An exposed tryptophan on a helix is the landmark of this site on an archaeal lipoate–protein ligase. Acidic residues flank it, and several β-strands supply the rest of the surface. The binder is an antibody Fv. All structures and binding outcomes here are computed, and none was measured.

Target sequence: MKIGIYEYKAKKGLIRATVSLFDDSIEVKITGDFLIFPEDMVWELENSLRGIKPEEELISRKVEEVLSNATMIGCTVDDFKKTIIGALREVVP

Starting Fv: VH: QVQLVQSGAEVKKPGASVKVSCKAFGYTFTSPYMHWVRQAPGQGLEWVGWILPSNGSTKYAQKFQGRVTMTRDTSISTAYMELSRLRSDDTAVYYCAREGSRIGFTLTFVWGQGTMVTVSS VL: DIQMTQSPSSVSASVGDRVTIACRASQDIYIFLNWYQQRPGKAPQLLIYAANKLKSGVPSRFSGSGSGTDFTLTINSLQPEDFATYYCQQDIIFLLTFGGGTKLEIK

The two are predicted to dock like this:
Amino acid sequence: MKIGIYEYKAKKGLIRATVSLFDDSIEVKITGDFLIFPEDMVWELENSLRGIKPEEELISRKVEEVLSNATMIGCTVDDFKKTIIGALREVVP
Amino acid sequence: QVQLVQSGAEVKKPGASVKVSCKAFGYTFTSPYMHWVRQAPGQGLEWVGWILPSNGSTKYAQKFQGRVTMTRDTSISTAYMELSRLRSDDTAVYYCAREGSRIGFTLTFVWGQGTMVTVSS
Amino acid sequence: DIQMTQSPSSVSASVGDRVTIACRASQDIYIFLNWYQQRPGKAPQLLIYAANKLKSGVPSRFSGSGSGTDFTLTINSLQPEDFATYYCQQDIIFLLTFGGGTKLEIK
């Protein structure tokens, strides 16, 4: 198992992604200090990424799909994409 | 205000099944994973498995594969763990535990009070 | 799978002593290691998260250290209420994996 970790400073907040690579599938943990409503959308995002292939385009689509249902203050959907992809790149060349 | 309330103690004979419930309060039941952990008297904590309440997906520890079934009823915010073909070494306190919060860098699980299951002839 | 190994399995100490408990992960878990305290008849309670950060309300005599595969819980100036079993738990993957526990007995 390989682990990638990436932190991204949004306009108002800090997002950390931890990507765990298991053979050909990933898990993503998302933590930080940011404003997102409802807060359970962070769990929903993690759930949507669990067990998917380690592919940037797939991750970007999942992030966009899930977070379109969330309200964010001081951070954006792209901030989460950058953070998760940054962590993925630590474990996938 | 977040709370997990488990069903009461059970006494069972070898070969029977037990179904433990865990009712959730104060958060969106469907979003976080619910874990089950057991502890035999005088022993350590042992992970049994998890369920994702939104879709019912499960993962079980290898030791319990084939004997444990985890389910949920989202209409009453309740998770269930059923263990079949009970034997004396299944005697333990069974806990449900919700995945921790992601905001504030604190990943604090919320634990139920535990359910004692005693298996004896 | 990630295996968590604790040592010692038990330790006897006197009030005022310094006690050290070790935890080893079977692979690199960075700083994603938690410590729990469990008193008899109670559910486990989080003590330390992210290897070295005290949960709110935890006395400063508790400290954690380490990263990667080797972690330590230290209790300085042991108090009578510290009689409990202590567990490490990895927090890097969605698997709730505990060490075998260390029972702290006060002489």

H: and L: mark the binder's heavy and light chains, and residues without a prefix belong to the target. Numbering is sequential along each chain, with no antibody scheme.

In the starting model, H:Ser31, H:Pro32, H:Arg98 and H:Arg102 surround Trp43. CDR-H3 also makes backbone hydrogen bonds with Gly32, while CDR-L3 covers the strand around Lys29. Each mutant is built on and compared with the best design so far, which I call the template.

## Mutant 1: H:Thr30 and H:Arg102

Here's my read on H:p.Thr30Asp with H:p.Arg102Met: probably a large loss in predicted affinity. H:Thr30 in CDR-H1 has no consistent partner, but H:Arg102 in CDR-H3 lies against Val42 and Trp43 and forms a salt bridge with Glu46. Methionine cannot supply that charge. The mutant cannot be placed reliably on the target, so blaming either substitution is inference.

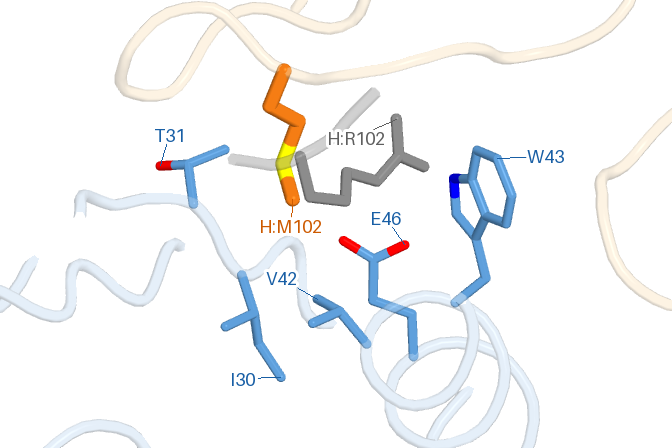
H:p.Arg102Met is overlaid on the template's pose near Val42, Trp43 and Glu46, with the old side chain gray, the new one orange and target residues blue. In every panel, a dashed line is a polar contact in that particular model; the description keeps to bonds found in a majority of the models.

## Mutant 2: L:Ile93

After L:p.Ile93Asp, the Fv is predicted to bind more loosely. This CDR-L3 isoleucine rests against Met1. Aspartate gives up that contact and gains a backbone hydrogen bond to Lys29. My inference is that the new bond does not repay the cost of replacing nonpolar packing with a charge.

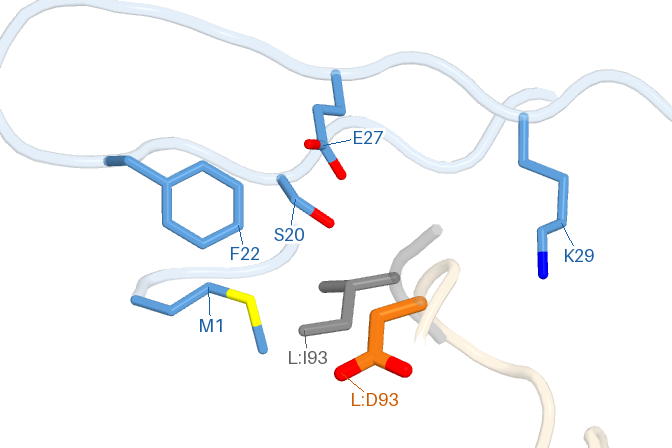
L:p.Ile93Asp is shown with Met1, Glu27 and Lys29.

## Mutant 3: H:Pro32 and H:Gly104

H:p.Pro32Met with H:p.Gly104Asn is roughly binding-neutral in the model, so the template stays. Methionine meets Trp43 as proline does, and asparagine keeps glycine's bond to Gly32. That bond joins two backbones, which may be why it survives a new side chain.

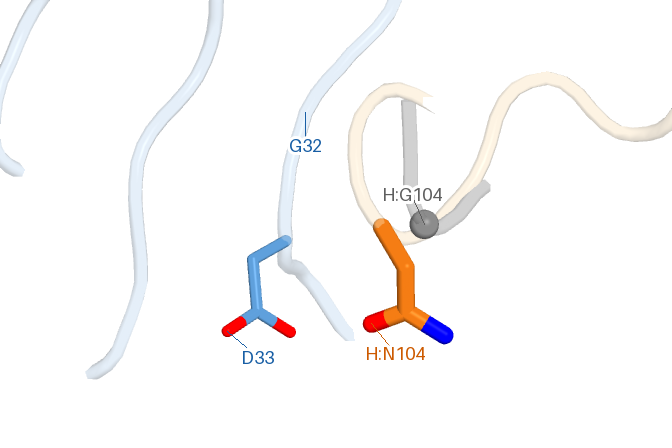
H:p.Gly104Asn is shown beside Gly32 and Asp33.

## Mutant 4: H:Arg102 and L:Asp91

The prediction places H:p.Arg102His with L:p.Asp91Asn below the template. Histidine retains the helix packing and the Gly32 bond, but the salt bridge to Glu46 becomes a hydrogen bond. In CDR-L3, asparagine keeps the backbone bond to Lys29 and loses the salt bridge. Two charge pairs disappear together, and either could account for the drop.

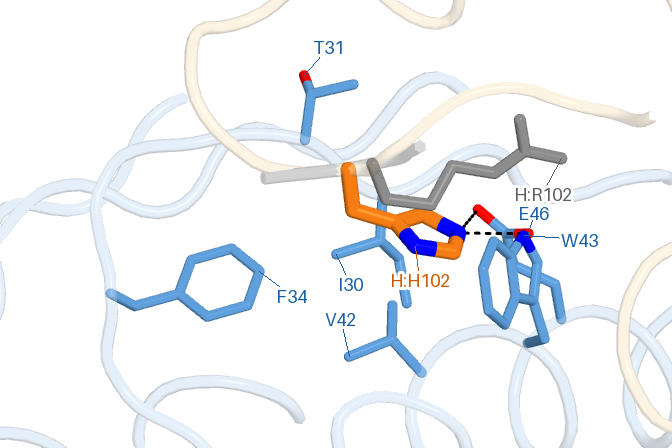
H:p.Arg102His appears with Val42, Trp43 and Glu46.

## Mutant 5: L:Ile93

My read on L:p.Ile93Thr is a probable gain in predicted affinity, and it becomes the template. Threonine keeps isoleucine's contact with Met1 and adds the backbone bond to Lys29. Aspartate makes that bond too but loses Met1, so a small, neutral, branched side chain seems to allow both. Elsewhere, H:Asn55 gains a hydrogen bond to Asn47 and H:Leu107 leaves Thr31.

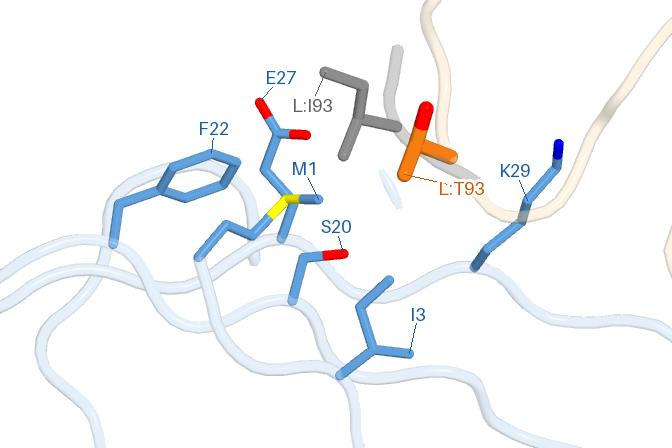
L:p.Ile93Thr appears with Met1, Ile3 and Lys29.

## Mutant 6: H:Arg102

After H:p.Arg102Leu, the modelled Fv likely binds more loosely. Arginine spans Lys29, Val42 and Trp43, bonds to Gly32 and Glu39, and pairs with Glu46. Leucine only grazes Gly32, and the Fv shifts on the target. This single substitution suggests that the position needs both reach and a positive tip.

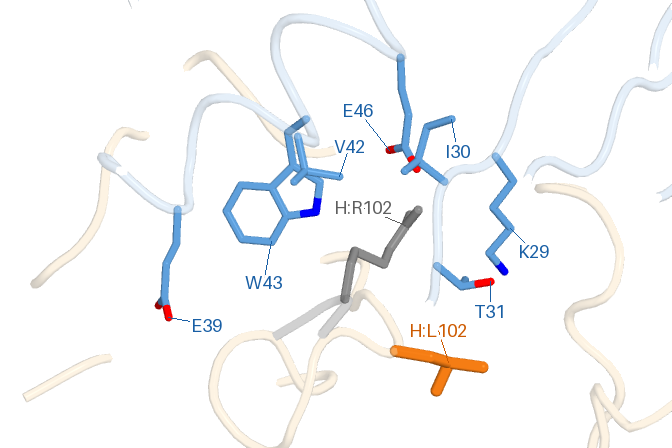
H:p.Arg102Leu is drawn among Lys29, Glu39, Val42, Trp43 and Glu46.

## Mutant 7: H:Pro32 and L:Phe94

H:p.Pro32Gly with L:p.Phe94Pro is a predicted loss for binding. Glycine all but loses proline's contact with Trp43. In CDR-L3, the phenyl ring covers Glu27, Val28, Lys29 and Glu46, whereas proline reaches only Lys29. Both substitutions remove packing surface and may alter loop shape, so I cannot separate them.

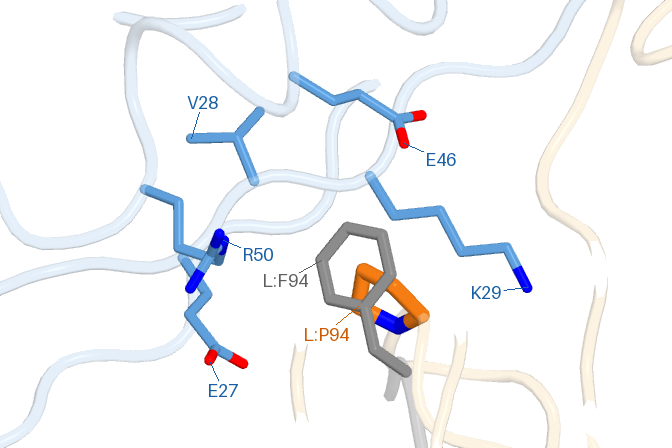
L:p.Phe94Pro is shown with Glu27, Val28, Lys29 and Glu46.

## Mutant 8: H:Thr28 and L:Phe94

H:p.Thr28Ile with L:p.Phe94Ile ranks below the template in computed binding. The CDR-H1 position merely brushes Asp40 before and after. L:Ile94 keeps only Lys29 of the ring's partners, and L:Thr93 loses Met1. I suspect that hydrophobicity without the ring's breadth is insufficient, though the heavy-chain substitution could contribute.

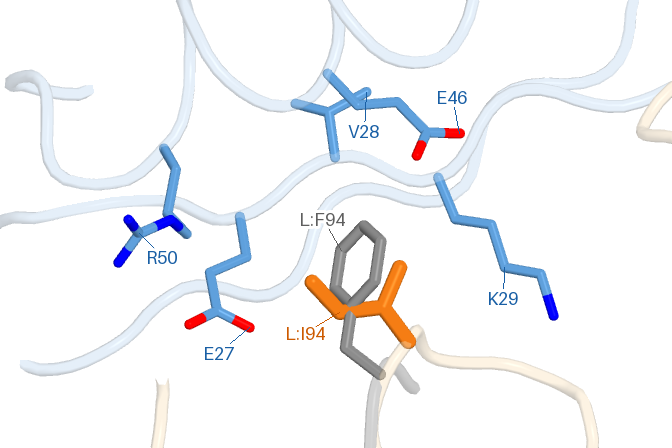
L:p.Phe94Ile is drawn near Glu27, Val28, Lys29 and Glu46.

## Mutant 9: H:Ser101 and L:Ile92

Here's my read on H:p.Ser101His with L:p.Ile92Arg: probably a steep loss in predicted affinity. In the template, the serine hydrogen-bonds to Glu39 and the isoleucine sits against Ile3. Histidine might crowd CDR-H3, and arginine would bring charge to a nonpolar patch. The mutant has no trustworthy bound structure against which to check either idea.

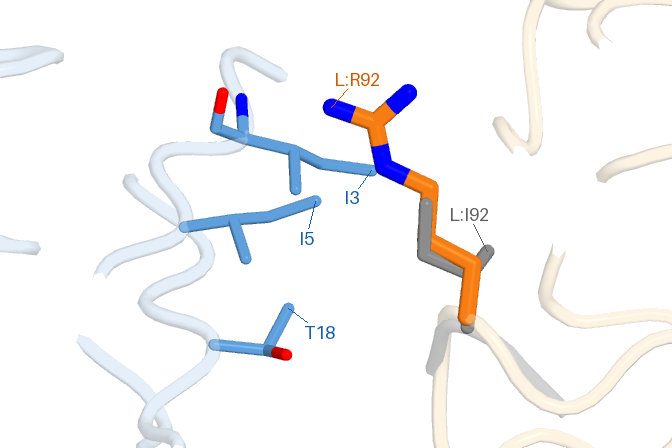
L:p.Ile92Arg is overlaid on the template's pose beside Ile3, Ile5 and Thr18.

## Mutant 10: L:Asp91

After L:p.Asp91Gly, the Fv is expected to bind far more loosely. In this template the aspartate shows only a backbone bond to Lys29, which glycine keeps, so local contacts don't explain the result. Further away, H:Ser31 loses Asp40 and H:Asn55 loses Asn47. Glycine may loosen CDR-L3, and it also removes a negative charge near the lysine.

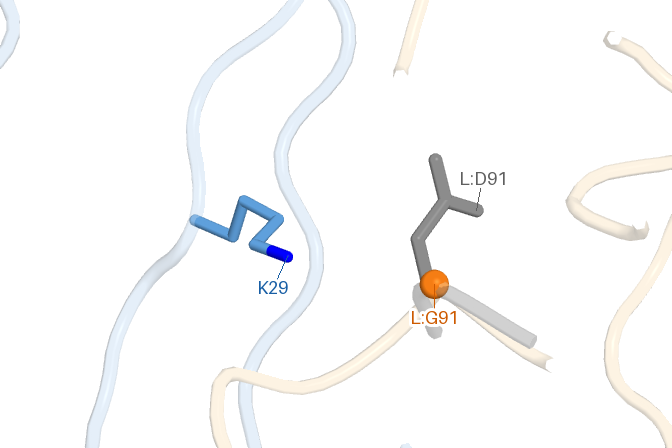
L:p.Asp91Gly is shown next to Lys29.

## Mutant 11: L:Phe32 and L:Phe94

L:p.Phe32Glu with L:p.Phe94Gln is a computed loss for binding. In CDR-L1, glutamate trades packing against Ile5 and Arg16 for salt bridges with Arg16 and Lys29. Glutamine replaces the other ring's broad contact with a hydrogen bond to Glu46, and L:Thr93 loses its Lys29 bond. Polar groups must shed water to pair up, so these new bonds may be worth less than the rings they replace.

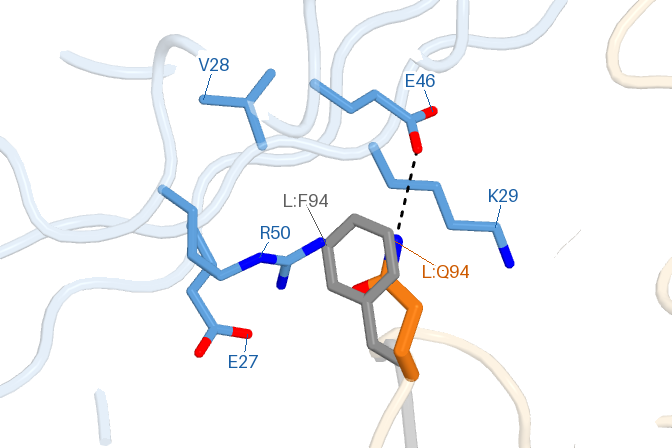
L:p.Phe94Gln appears with Glu27, Lys29 and Glu46.

## Mutant 12: H:Gly104 and H:Phe105

The prediction puts H:p.Gly104Ala with H:p.Phe105Leu about level with the template, and neither is kept. Alanine preserves the backbone bond to Gly32. Leucine gives up the ring's contacts with Leu14 and Arg16, but lies against Gly32 and Asp33 and adds its own backbone bond to Gly32. It looks like an even exchange.

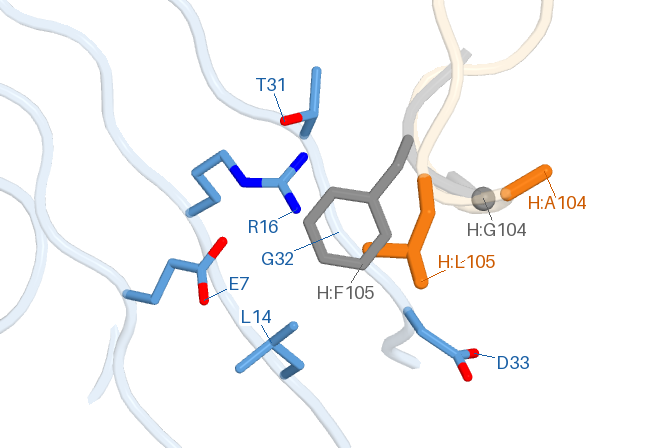
H:p.Gly104Ala and H:p.Phe105Leu are drawn with Leu14, Arg16, Gly32 and Asp33.

## Mutant 13: H:Pro32 and H:Phe105

I read H:p.Pro32Phe with H:p.Phe105Thr as a probable large loss in predicted affinity. H:Phe32 still touches Trp43, but its neighbours H:Ser31 and H:Tyr33 no longer do. H:Thr105 contacts Thr31 in place of Leu14, Arg16 and Gly32. Crowding at the tryptophan, reduced coverage by CDR-H3, or both could be responsible, and new salt bridges elsewhere apparently don't compensate.

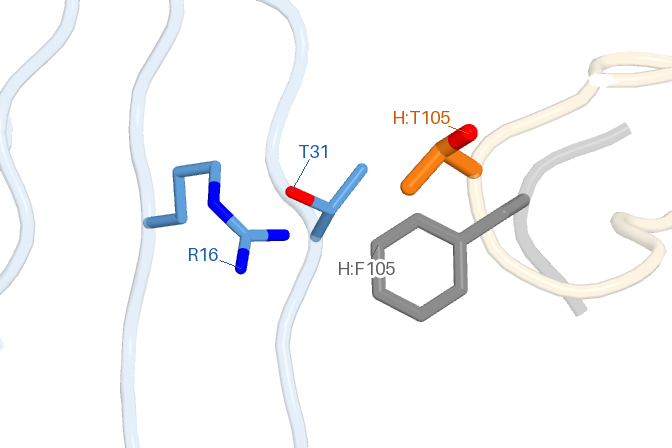
H:p.Phe105Thr is shown near Arg16 and Thr31, with the template overlaid on the mutant's pose.

## Mutant 14: H:Tyr33 and H:Ser57

After H:p.Tyr33Arg and H:p.Ser57Ala, the Fv is predicted to bind tighter, and both enter the template. Tyrosine touches Trp43 and hydrogen-bonds to Arg50. Arginine instead forms a salt bridge with Glu27, while sitting near the like charge of Arg50. In CDR-H2, serine has no regular partner and alanine just skims Arg50. The new charge pair is a plausible contributor, as is added H:Arg102 packing against Thr31 and Glu46, but neither substitution is tested alone.

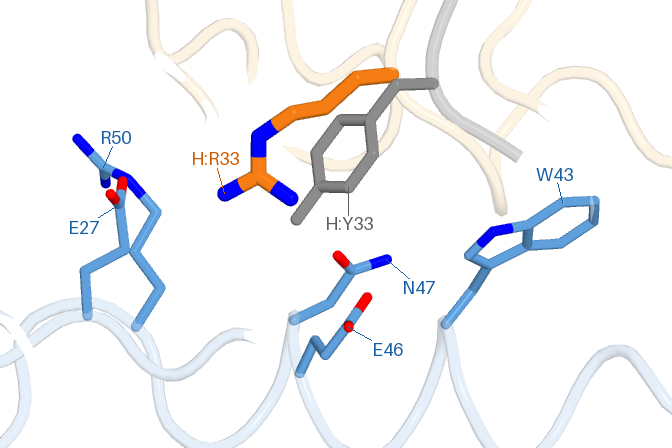
H:p.Tyr33Arg appears with Glu27, Trp43 and Arg50.

## Mutant 15: L:Asp91

L:p.Asp91Tyr is a modelled loss for binding. In the current template, aspartate makes both a backbone bond and a salt bridge to Lys29, and tyrosine keeps only the former. Asparagine, glycine and tyrosine all remove the charge and all appear in lower-ranked mutants, which suggests that an acid suits this position.

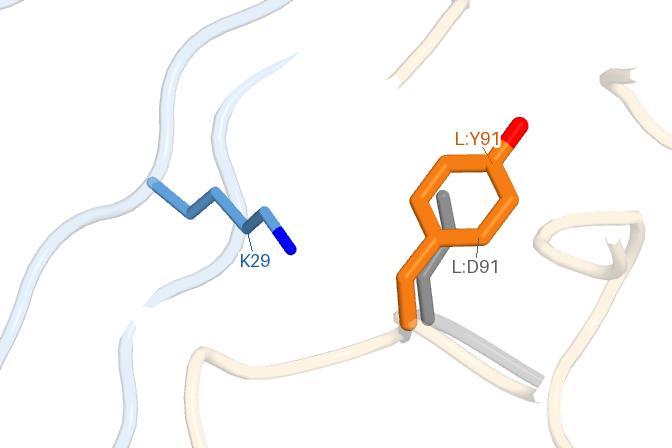
L:p.Asp91Tyr is drawn beside Lys29.

## Mutant 16: H:Leu52 and H:Leu107

Computed binding places H:p.Leu52Ile with H:p.Leu107Val above the template, so both carry forward. The CDR-H2 residue touches Asn47 either way, and the CDR-H3 residue has no lasting target contact before or after. Their own contacts therefore don't explain the gain. The β-branched side chains may settle the loops differently, since H:Gly100 now bonds to Trp43, L:Ile2 meets Met1 and L:Phe32 meets Ile5, although L:Tyr30 loses Glu7.

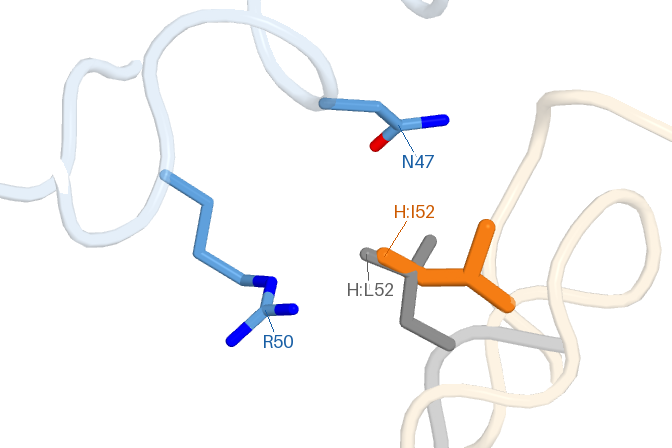
H:p.Leu52Ile is shown with Asn47 and Arg50.

## Mutant 17: H:Arg33 and L:Phe32

Here's my read on H:p.Arg33Tyr with L:p.Phe32Glu: probably a large drop in predicted affinity. H:Arg33 now sits near Arg50 without its Glu27 bridge, whereas tyrosine contacts Trp43 and hydrogen-bonds to Asn47 and Arg50. However, H:Arg98 and H:Gly100 lose Trp43, and the glutamate swaps packing against Ile5 and Arg16 for an Arg16 salt bridge. Both mutants carrying L:Glu32 fall behind, which makes it a suspect, though it never appears alone.

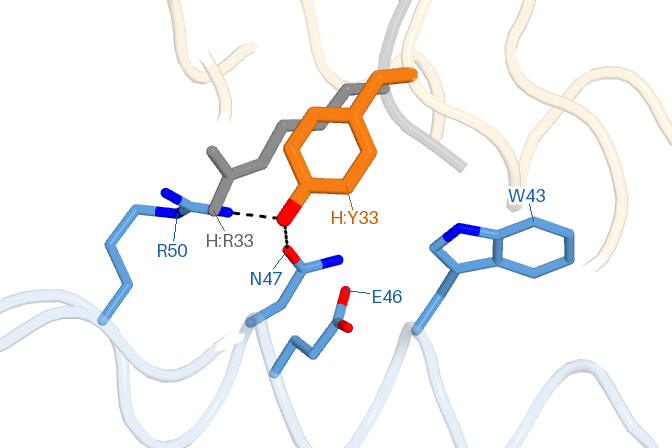
H:p.Arg33Tyr is drawn with Trp43, Asn47 and Arg50.

## Mutant 18: L:Phe94

After L:p.Phe94Ala, the Fv is predicted to bind more loosely. Alanine scarcely reaches Lys29 and loses Glu27, Val28 and Glu46. With no second substitution, this is the cleanest evidence for the ring, which presumably works by covering the carbon portions of those side chains across strand and helix.

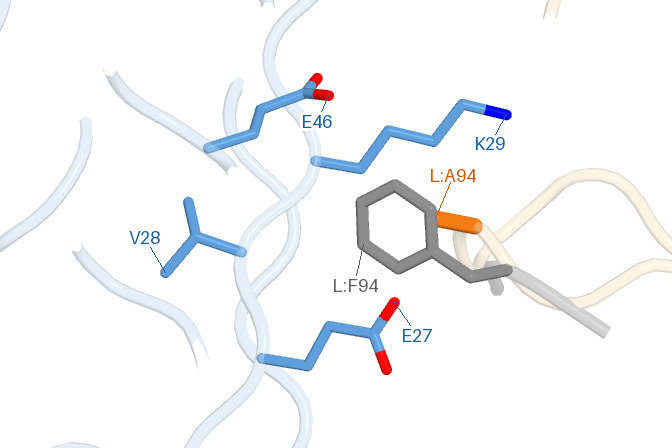
L:p.Phe94Ala appears with Glu27, Val28, Lys29 and Glu46.

## What the predictions favor

The best design is mutant 16, whose predicted binding is far better than the start's and whose interface is modelled with confidence. It carries H:p.Tyr33Arg, H:p.Leu52Ile, H:p.Ser57Ala, H:p.Leu107Val and L:p.Ile93Thr.

Final Fv: VH: QVQLVQSGAEVKKPGASVKVSCKAFGYTFTSPRMHWVRQAPGQGLEWVGWIIPSNGATKYAQKFQGRVTMTRDTSISTAYMELSRLRSDDTAVYYCAREGSRIGFTVTFVWGQGTMVTVSS VL: DIQMTQSPSSVSASVGDRVTIACRASQDIYIFLNWYQQRPGKAPQLLIYAANKLKSGVPSRFSGSGSGTDFTLTINSLQPEDFATYYCQQDITFLLTFGGGTKLEIK

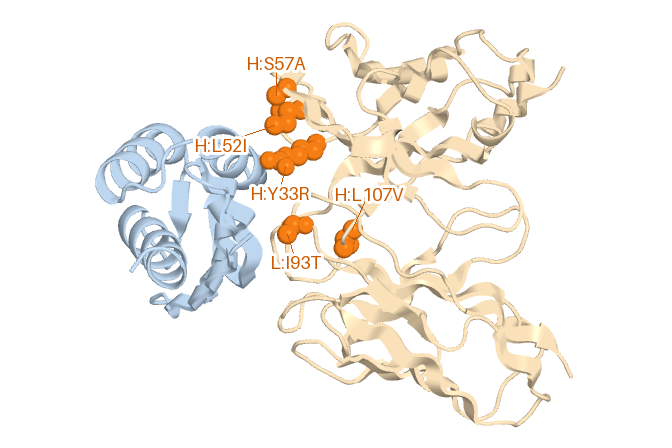
The whole final complex has the target in pale blue, the binder in pale orange and the side chains that differ from the start as orange spheres.

The predictions favor a binder that spans helix and strands. H:Arg102 is central, laying its long side chain against Val42 and Trp43 and pairing its charge with Glu46. H:Ser31, H:Pro32, H:Arg98 and H:Gly100 complete the setting for Trp43. The bond from H:Gly104 to Gly32 uses only backbone and survives alanine or asparagine, while H:Phe105 seems to need a sizeable hydrophobic residue, with leucine tolerated in a paired mutant.

On the light chain, the models prefer an acid at L:Asp91 for Lys29, a neutral threonine at L:Thr93 that keeps both Met1 and Lys29, and a broad ring at L:Phe94. Evidence from pairs also points to nonpolar residues at L:Phe32 and L:Ile92, facing Ile5 and Ile3. H:Arg33 with H:Ala57, and H:Ile52 with H:Val107, are favored as pairs, with no separate credit assignable.

The predictions argue against shortening or neutralizing H:Arg102, removing the charge of L:Asp91, shrinking L:Phe94, or putting charges against the nonpolar patch of Met1, Ile3 and Ile5. Be especially wary of a new salt bridge that costs one of the light chain's phenyl rings.